Designing an antibody against a PIN domain-containing protein

The target, a PIN domain-containing protein from Streptosporangiales: MITGHVFDSTALLDLATGKTIYVRARLRASIAQHATIVIPATALARAWQLVPDHGRAVLERLPGMQVVHVDDLDDVIAQQTGLLVTTIPNLGMDAAQAAWSARWRRWPLITAEPDVYKSVPGVRVEQIP

The starting antibody Fv (heavy chain H: and light chain L:, each numbered sequentially): VH: QVQLVQSGAEVKKPGSSVKVSCKASGGTFSKYVINWVRQAPGQGLEWMGGIFPSQGIINYAQKFQGRVTITADKSTSTAYMELSSLRSEDTAVYYCARGLREGFMRIFVMAVWGQGTTVTVSS VL: QSVLTQPPSASGTPGQRVTISCSGSSSNIGLRFVNWYQQLPGTAPKLLIYDNNKRPSGVPDRFSGSKSGTSASLAISGLQSEDEADYYCAAADWSPGDLVFGGGIKLTVL

The two are predicted to dock like this:
Amino acid sequence: MITGHVFDSTALLDLATGKTIYVRARLRASIAQHATIVIPATALARAWQLVPDHGRAVLERLPGMQVVHVDDLDDVIAQQTGLLVTTIPNLGMDAAQAAWSARWRRWPLITAEPDVYKSVPGVRVEQIP
Amino acid sequence: QVQLVQSGAEVKKPGSSVKVSCKASGGTFSKYVINWVRQAPGQGLEWMGGIFPSQGIINYAQKFQGRVTITADKSTSTAYMELSSLRSEDTAVYYCARGLREGFMRIFVMAVWGQGTTVTVSS
Amino acid sequence: QSVLTQPPSASGTPGQRVTISCSGSSSNIGLRFVNWYQQLPGTAPKLLIYDNNKRPSGVPDRFSGSKSGTSASLAISGLQSEDEADYYCAAADWSPGDLVFGGGIKLTVL
């Protein structure tokens, strides 16, 4: 059975800047195990908003990797993302898409900010140390 | 024109297992969600689980967790559902259904249905 | 008991407009699109409406869907004898993360 993980914007920033080795190790393990890394498009956008110059090359390469799948923001995903934000108002749009991506796959969501998801039922969070 | 052709009717004894197949023709199989839905005689529809082969995602309905196994063979474009520890209340028609569009985030739209497989559990 | 609630039956006469209801909650219809399925006697279900109000190819425009809050409706205008069937609403439910159906409603055309 192939398993996978969802990266939110904080995981992308950790990977891009090398703040910890945790996300890089997860990515390497996923490559070795042929497991999928899902990146929500809004999380990617948030990461581009915040990434320092020295991290940009990593964000440029990620979508092209074989183990990486970018979840697009189409009309269906936009509606469900917006609706989740109305029910959990402190949840940003990028976190809301990440929650949907993780919930329906039943895959862990990798984040440096686990408290963001504490009010989102059924989302399994894996904290970056 | 995608068609889903299911395996034939089965008669089983309580405590045994049944494995139903669902073969897709005329299209790419692995990029669609395949769901399994059953219907007991005179009853409504009940989702059992689904599979998205492209990402290796397999989801089981809470009611069937531990008794159902859903698999797929990409090379033959065939999905399988195996239900174990059969009881008389598992007597039903079992359907497979494919999503309307490619992708996982549309798992809830079942556009193409198989003909159904009748499973009868009796002693 | 079904997570989505439908009345068990409805009826109408040819040419009439009939509305079929489906009640859910904030964890299902409130967060997600509703789909509708038609099941003629002795046949597999058929997708009738998806994403609340969209019709797949081949479904006549006399079938329409709508959603408001945690409830959904299927309307059938110009009712025909061939519309006699069971109708099911469906949605994803965030808790427990399952796809759920209504109990079904038998529509009789008198």

Every structure and every shift in binding described here is computed, not measured.

Trial 1. What does L:L31F/L:W94L do to the starting design, our first parent sequence? Prediction: it is expected to hurt binding badly. In CDR-L3, L:Trp94 lies against target Leu84, Ala99, Trp100, Arg103, Trp104, Val120 and Pro121, with hydrogen bonds to Arg103 and the Pro121 backbone. In CDR-L1, L:Leu31 touches target Leu83 and Trp100. The variant cannot be placed reliably, perhaps because leucine is too small to fill the tryptophan's largely hydrophobic site.

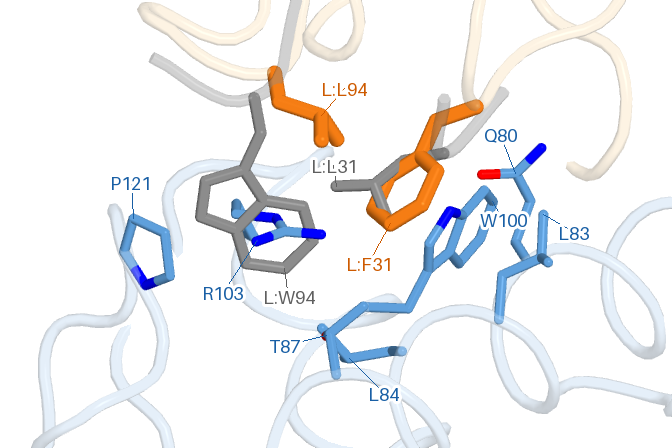
L:L31F/L:W94L near target Leu83, Trp100 and Pro121, with old side chains gray, new ones orange and target residues blue. The close-ups each come from a single predicted structure, whose polar contacts are dashed; the text goes by what most predictions agree on, which may be fewer bonds.

Trial 2. How does CDR-L3 respond to the polar pair L:W94T/L:P96E? Prediction: binding is predicted to be severely impaired. No dependable binding mode emerges. Threonine probably cannot replace the broad ring of L:Trp94, although the change at L:Pro96, whose backbone hydrogen-bonds to target Arg103, may contribute.

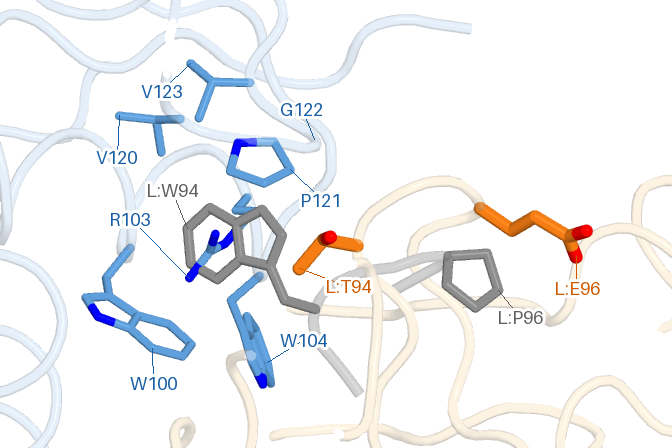
L:W94T/L:P96E beside target Trp100, Arg103, Trp104 and Pro121.

Trial 3. What about two tyrosines, H:N59Y/L:F33Y? Prediction: this is expected to be a much weaker binder. H:Asn59 in CDR-H2 hydrogen-bonds to the backbone of target Trp104 and rests against Arg106, while L:Phe33 in CDR-L1 covers target Val76 and Gln79. The variant's placement is uncertain, and either site may lack room for a larger side chain.

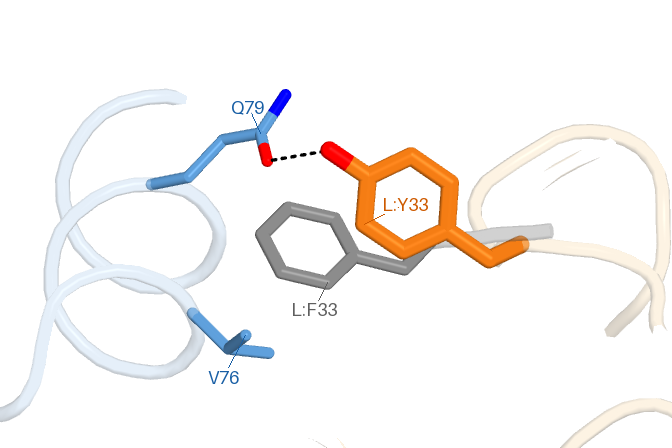
L:F33Y with target Val76 and Gln79.

Trial 4. What follows from removing one methyl group and adding another in CDR-L3, with L:A92G/L:S95T? Prediction: the pair is predicted to improve binding greatly, and the variant becomes the parent sequence. L:Ala92 leans on target Trp104, which glycine only grazes. L:Ser95 brushes target Arg103, and threonine brushes Pro121 too. Elsewhere, H:Gln55 gains contact with target Trp107, L:Asp51 meets Val76, and L:Phe33 shifts from Gln79 to Gln80, while H:Arg106 lets go of Asp75 and Val76. These exchanges do not readily explain so large a gain; the loop may simply settle better.

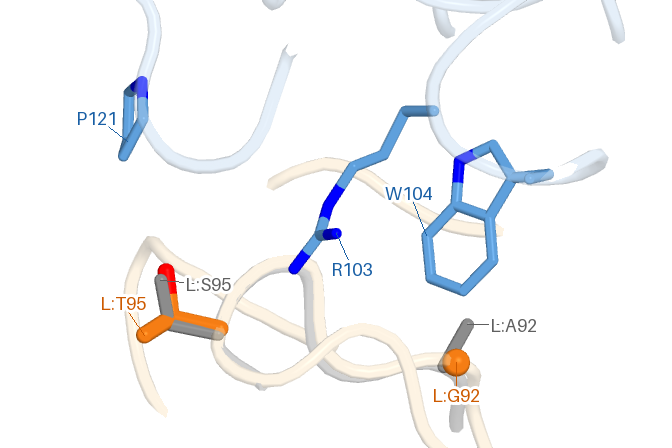
L:A92G/L:S95T near target Arg103, Trp104 and Pro121.

Trial 5. How does this parent sequence take H:Q55W/L:W94I? Prediction: a large loss of binding is expected. H:Gln55 in CDR-H2 hydrogen-bonds to target Arg105 and touches Trp107. Tryptophan cannot accept that bond as an amide does, and isoleucine offers less surface than L:Trp94. Either could explain the lack of a convincing complex.

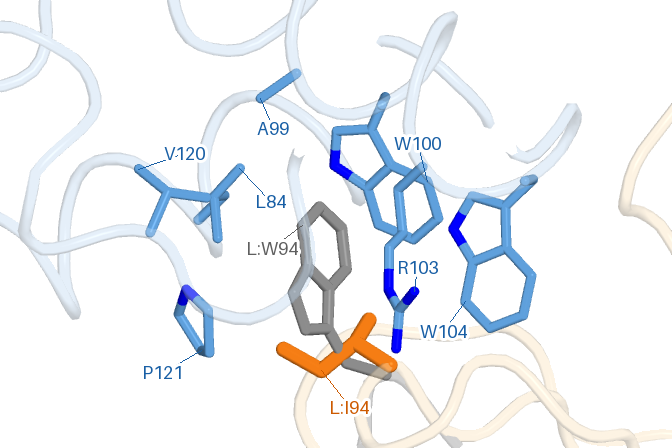
L:W94I laid onto the parent sequence's pose, among target Leu84, Trp100, Trp104 and Pro121.

Trial 6. What happens with L:L31F/L:D51G? Prediction: the changes are expected to hurt considerably. Phenylalanine at L:31 keeps leucine's contact with target Leu84 but trades Leu83 and Trp100 for Thr87 and Ile88. In CDR-L2, glycine gives up the contact of L:Asp51 with target Val76 and only skims Gln79. L:Trp94 also loses its hydrogen bond to Pro121, suggesting that the bulkier ring may disturb their shared patch.

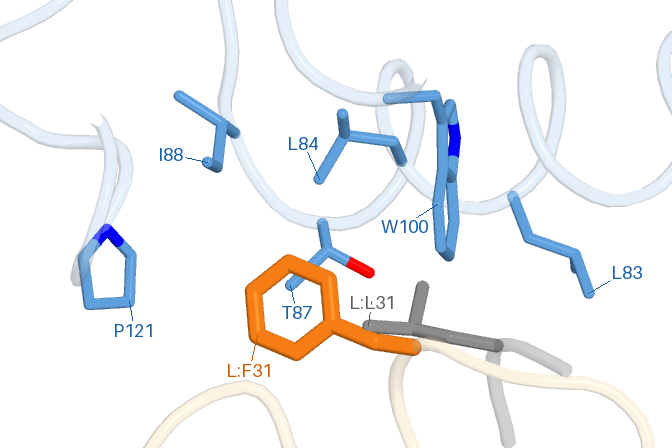
L:L31F with target Leu83, Leu84, Thr87, Ile88 and Trp100.

Trial 7. Suppose one glycine is replaced and another introduced, as in H:G56L/L:L31G? Prediction: binding is predicted to fall sharply. The backbone of H:Gly56 in CDR-H2 hydrogen-bonds to target Thr3, and leucine might distort that arrangement. Glycine at L:31 removes the side chain that meets target Leu83, Leu84 and Trp100. Without a trustworthy model of the variant, the cause stays open.

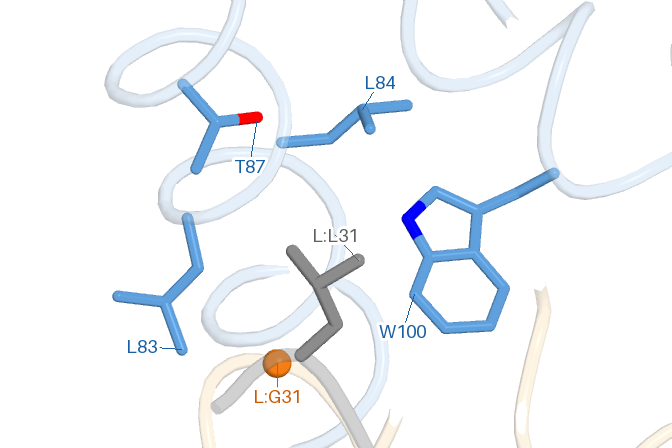
L:L31G overlaid on the parent sequence's pose, near target Leu83, Leu84 and Trp100.

Trial 8. What do a charge reversal and a new ring, L:R32E/L:D51Y, bring? Prediction: this is expected to be a weaker binder. L:Arg32 in CDR-L1 lies along target Gln80, Trp100 and Trp104. Glutamate keeps only Trp100 of these but forms a salt bridge with Arg103. Tyrosine at L:51 still meets target Val76. Among other shifts, L:Asn52 loses a hydrogen bond to Gln79 and L:Leu31 leaves Leu83. The new salt bridge apparently does not repay the losses.

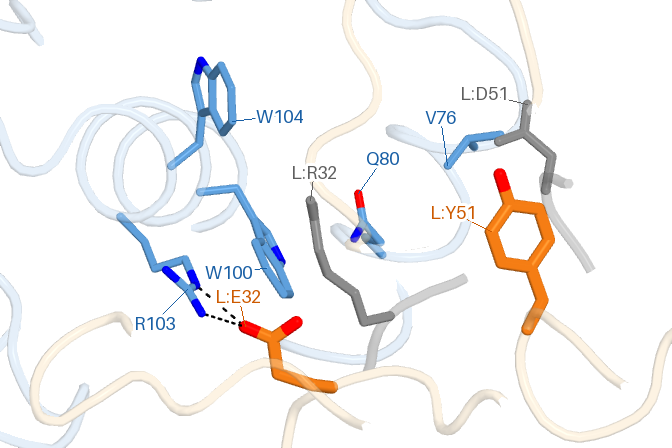
L:R32E/L:D51Y beside target Val76, Gln80, Trp100 and Arg103.

Trial 9. How does H:I57F/L:F33L, an exchange of hydrophobic shapes, fare? Prediction: it is predicted to impair binding greatly. H:Ile57 in CDR-H2 sits against target Arg105 and Trp107, and L:Phe33 meets Val76 and Gln80, bonding to the latter through its backbone. The variant finds no reliable fit, which suggests that shape matters at one or both sites.

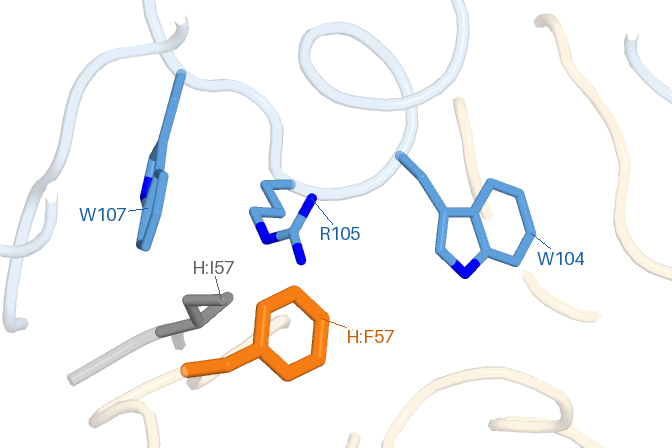
H:I57F with target Trp104, Arg105 and Trp107.

Trial 10. What of the closer substitutes in H:Q55E/L:W94F? Prediction: a far weaker binder is expected. Glutamate could in principle pair with target Arg105, and phenylalanine is still aromatic, yet no credible complex results. The smaller ring lacks tryptophan's NH, the likely donor to the backbone of target Pro121, which may be part of the cost.

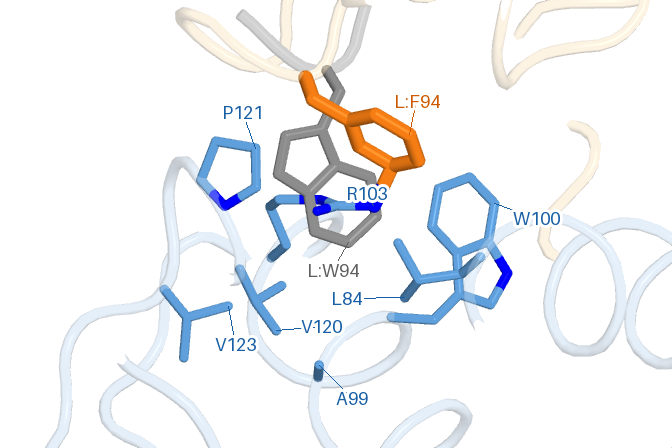
L:W94F among target Leu84, Trp100, Val120 and Pro121.

Trial 11. What does L:P96S do alone? Prediction: it is expected to help, and it joins the parent sequence. Serine only lightly touches target Arg103, and the backbone hydrogen bond to that residue passes from L:Pro96 to L:Thr95. H:Arg106 regains target Asp75 and Val76, while L:Phe33 stops packing against Gln80. Removing proline's constraint may let CDR-L3 sit more comfortably.

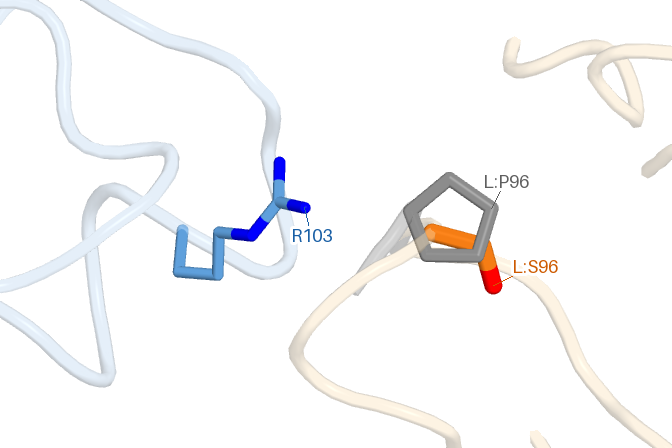
L:P96S next to target Arg103.

Trial 12. How does CDR-H3 respond to H:F104L? Prediction: this single change is expected to hurt severely. H:Phe104 lies against target Trp104 and Arg105, and with leucine the antibody has no well-defined placement. A flat aromatic face probably suits these indole and guanidinium groups better than a branched chain does.

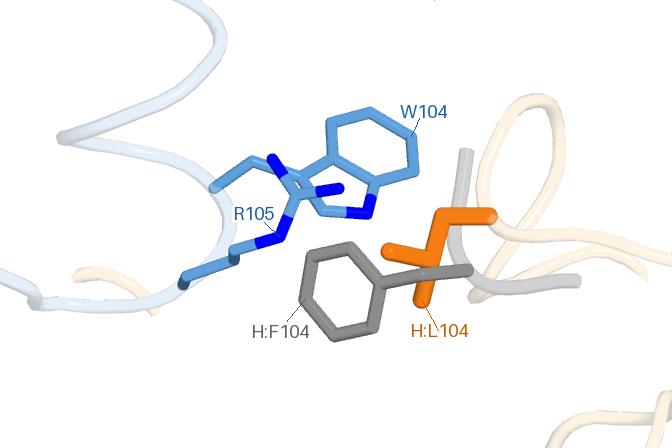
H:F104L with target Trp104 and Arg105.

Trial 13. What if the binder becomes more negative, through H:R106L/L:G97E? Prediction: binding is predicted to weaken drastically. H:Arg106 in CDR-H3 makes salt bridges with target Asp74 and Asp75, which leucine cannot form. The backbone of L:Gly97 bonds to the target's own Arg106, and a side chain might strain that stretch of CDR-L3. The modelled complex is too uncertain to separate these effects.

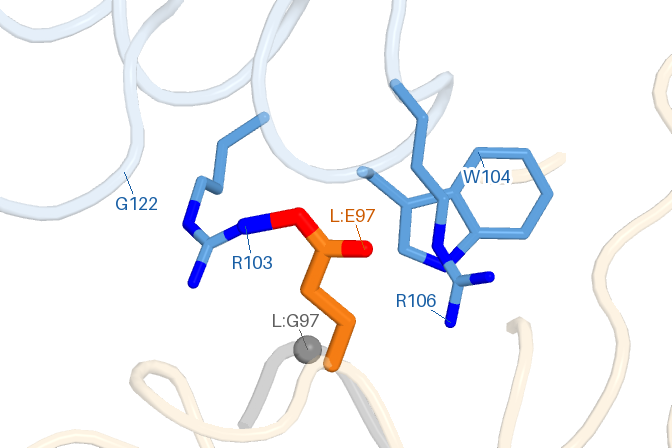
L:G97E near target Arg103, Trp104 and Arg106.

Trial 14. How do two shorter, polar side chains perform in H:M105S/L:R32N? Prediction: this is expected to be a stronger binder, and it becomes the parent sequence. H:Met105 in CDR-H3 touches target Ile77; serine keeps that contact, adds Val76 and hydrogen-bonds to Asp74. Asparagine at L:32 replaces arginine's packing against target Gln80, Trp100 and Trp104 with a hydrogen bond to Gln80. Meanwhile H:Phe104 reaches Trp100, H:Gln55 moves from Trp107 to His69, and H:Arg106 loses Asp74. The new hydrogen bonds may account for the gain, but neither change can be credited alone.

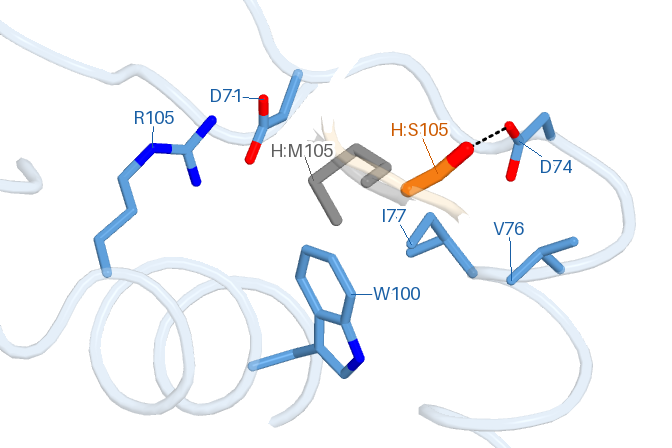
H:M105S beside target Asp74, Val76 and Ile77.

Trial 15. What is the effect of H:N59W/L:W94E? Prediction: it is predicted to impair binding heavily. The variant cannot be positioned with confidence. Glutamate would put a charge in the mostly nonpolar site of L:Trp94, and tryptophan may be too large to keep the bond from H:Asn59 to the backbone of target Trp104.

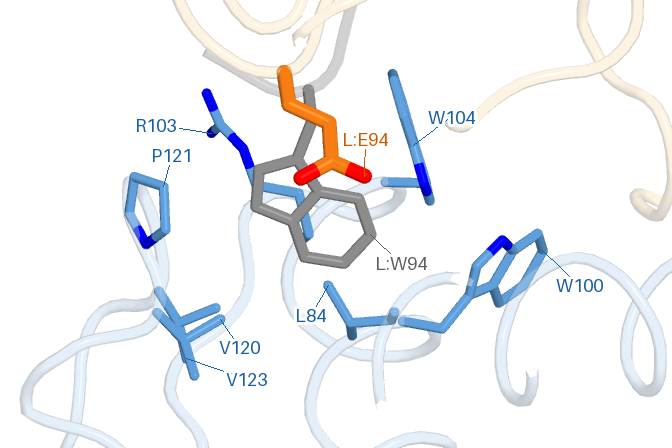
L:W94E placed on the parent sequence's pose, among target Leu84, Trp100, Trp104 and Pro121.

Trial 16. Which way does H:S105W/L:D98Q move binding? Prediction: the pair is expected to hurt. Tryptophan touches target Ile77 but loses serine's contact with Val76 and its bond to Asp74. In CDR-L3, L:Asp98 forms a salt bridge with target Arg106, whereas neutral glutamine merely grazes Arg106 and Trp104. H:Gln55 also leaves target His69. The lost polar pairings are a plausible cause.

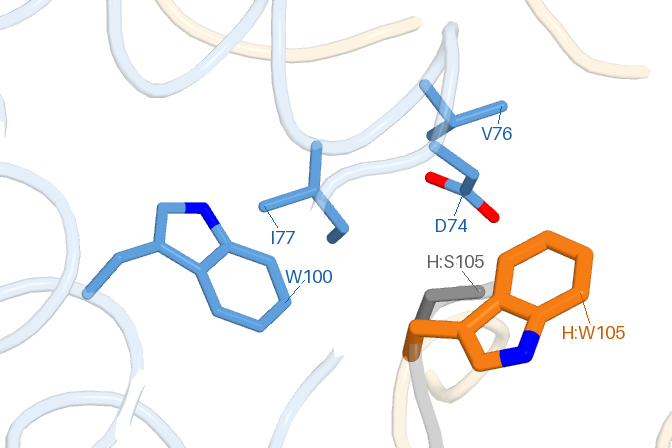
H:S105W with target Asp74, Val76, Ile77 and Trp100.

Trial 17. What does L:T95Q/L:D98P do in CDR-L3? Prediction: a much weaker binder is expected. Glutamine rests on target Pro121, and the backbone bond to Arg103 moves from L:Thr95 to L:Asp93. Proline contacts target Trp104 and Arg106 but cannot make aspartate's salt bridge. L:Trp94 loses its hydrogen bond to Pro121, so the added packing seems a poor trade.

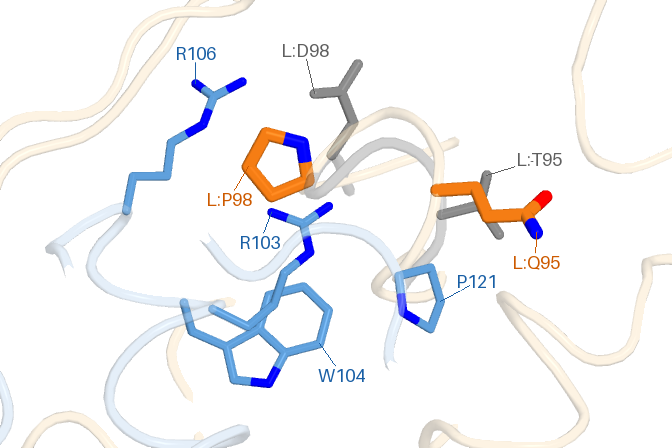
L:T95Q/L:D98P near target Arg103, Trp104, Arg106 and Pro121.

The best design overall is that of trial 14, carrying H:M105S/L:R32N/L:A92G/L:S95T/L:P96S. It is predicted to bind far better than the starting design, with a confidently modelled interface.

Its sequence: VH: QVQLVQSGAEVKKPGSSVKVSCKASGGTFSKYVINWVRQAPGQGLEWMGGIFPSQGIINYAQKFQGRVTITADKSTSTAYMELSSLRSEDTAVYYCARGLREGFSRIFVMAVWGQGTTVTVSS VL: QSVLTQPPSASGTPGQRVTISCSGSSSNIGLNFVNWYQQLPGTAPKLLIYDNNKRPSGVPDRFSGSKSGTSASLAISGLQSEDEADYYCAAGDWTSGDLVFGGGIKLTVL

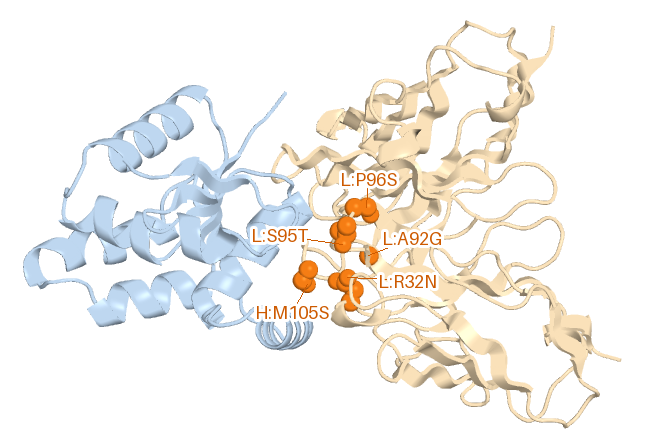
The final complex, with the target pale blue, the binder pale orange and side chains that differ from the start as orange spheres.

What does this target want from a binder? The predictions favor aromatic side chains around its Trp100 and Trp104. The clearest case is H:Phe104, where leucine alone is very costly. L:Trp94 makes the broadest contacts, and every variant lacking it fares far worse, though each carries a second change. H:Ile107 and H:Phe108 add to this patch, while H:Ile57, L:Leu31 and L:Phe33 provide hydrophobic packing around it.

At the edges, the predictions favor matched polar groups: H:Arg106 and L:Lys54 at target Asp75, L:Asp98 at target Arg106, and hydrogen bonds from H:Gln55 and H:Asn59. They also favor the short pair H:Ser105 and L:Asn32, facing target Asp74 and Gln80. In CDR-L3 they prefer L:Gly92 together with L:Thr95, and serine over proline at L:96, in a loop whose backbone bonds to target Arg103 and Arg106.

The predictions argue against shrinking the aromatic anchors. With less certainty, because those changes come in pairs, they also argue against removing the charges of H:Arg106 or L:Asp98, resizing L:Leu31 or L:Phe33, and adding bulk in CDR-H2 or at H:Ser105.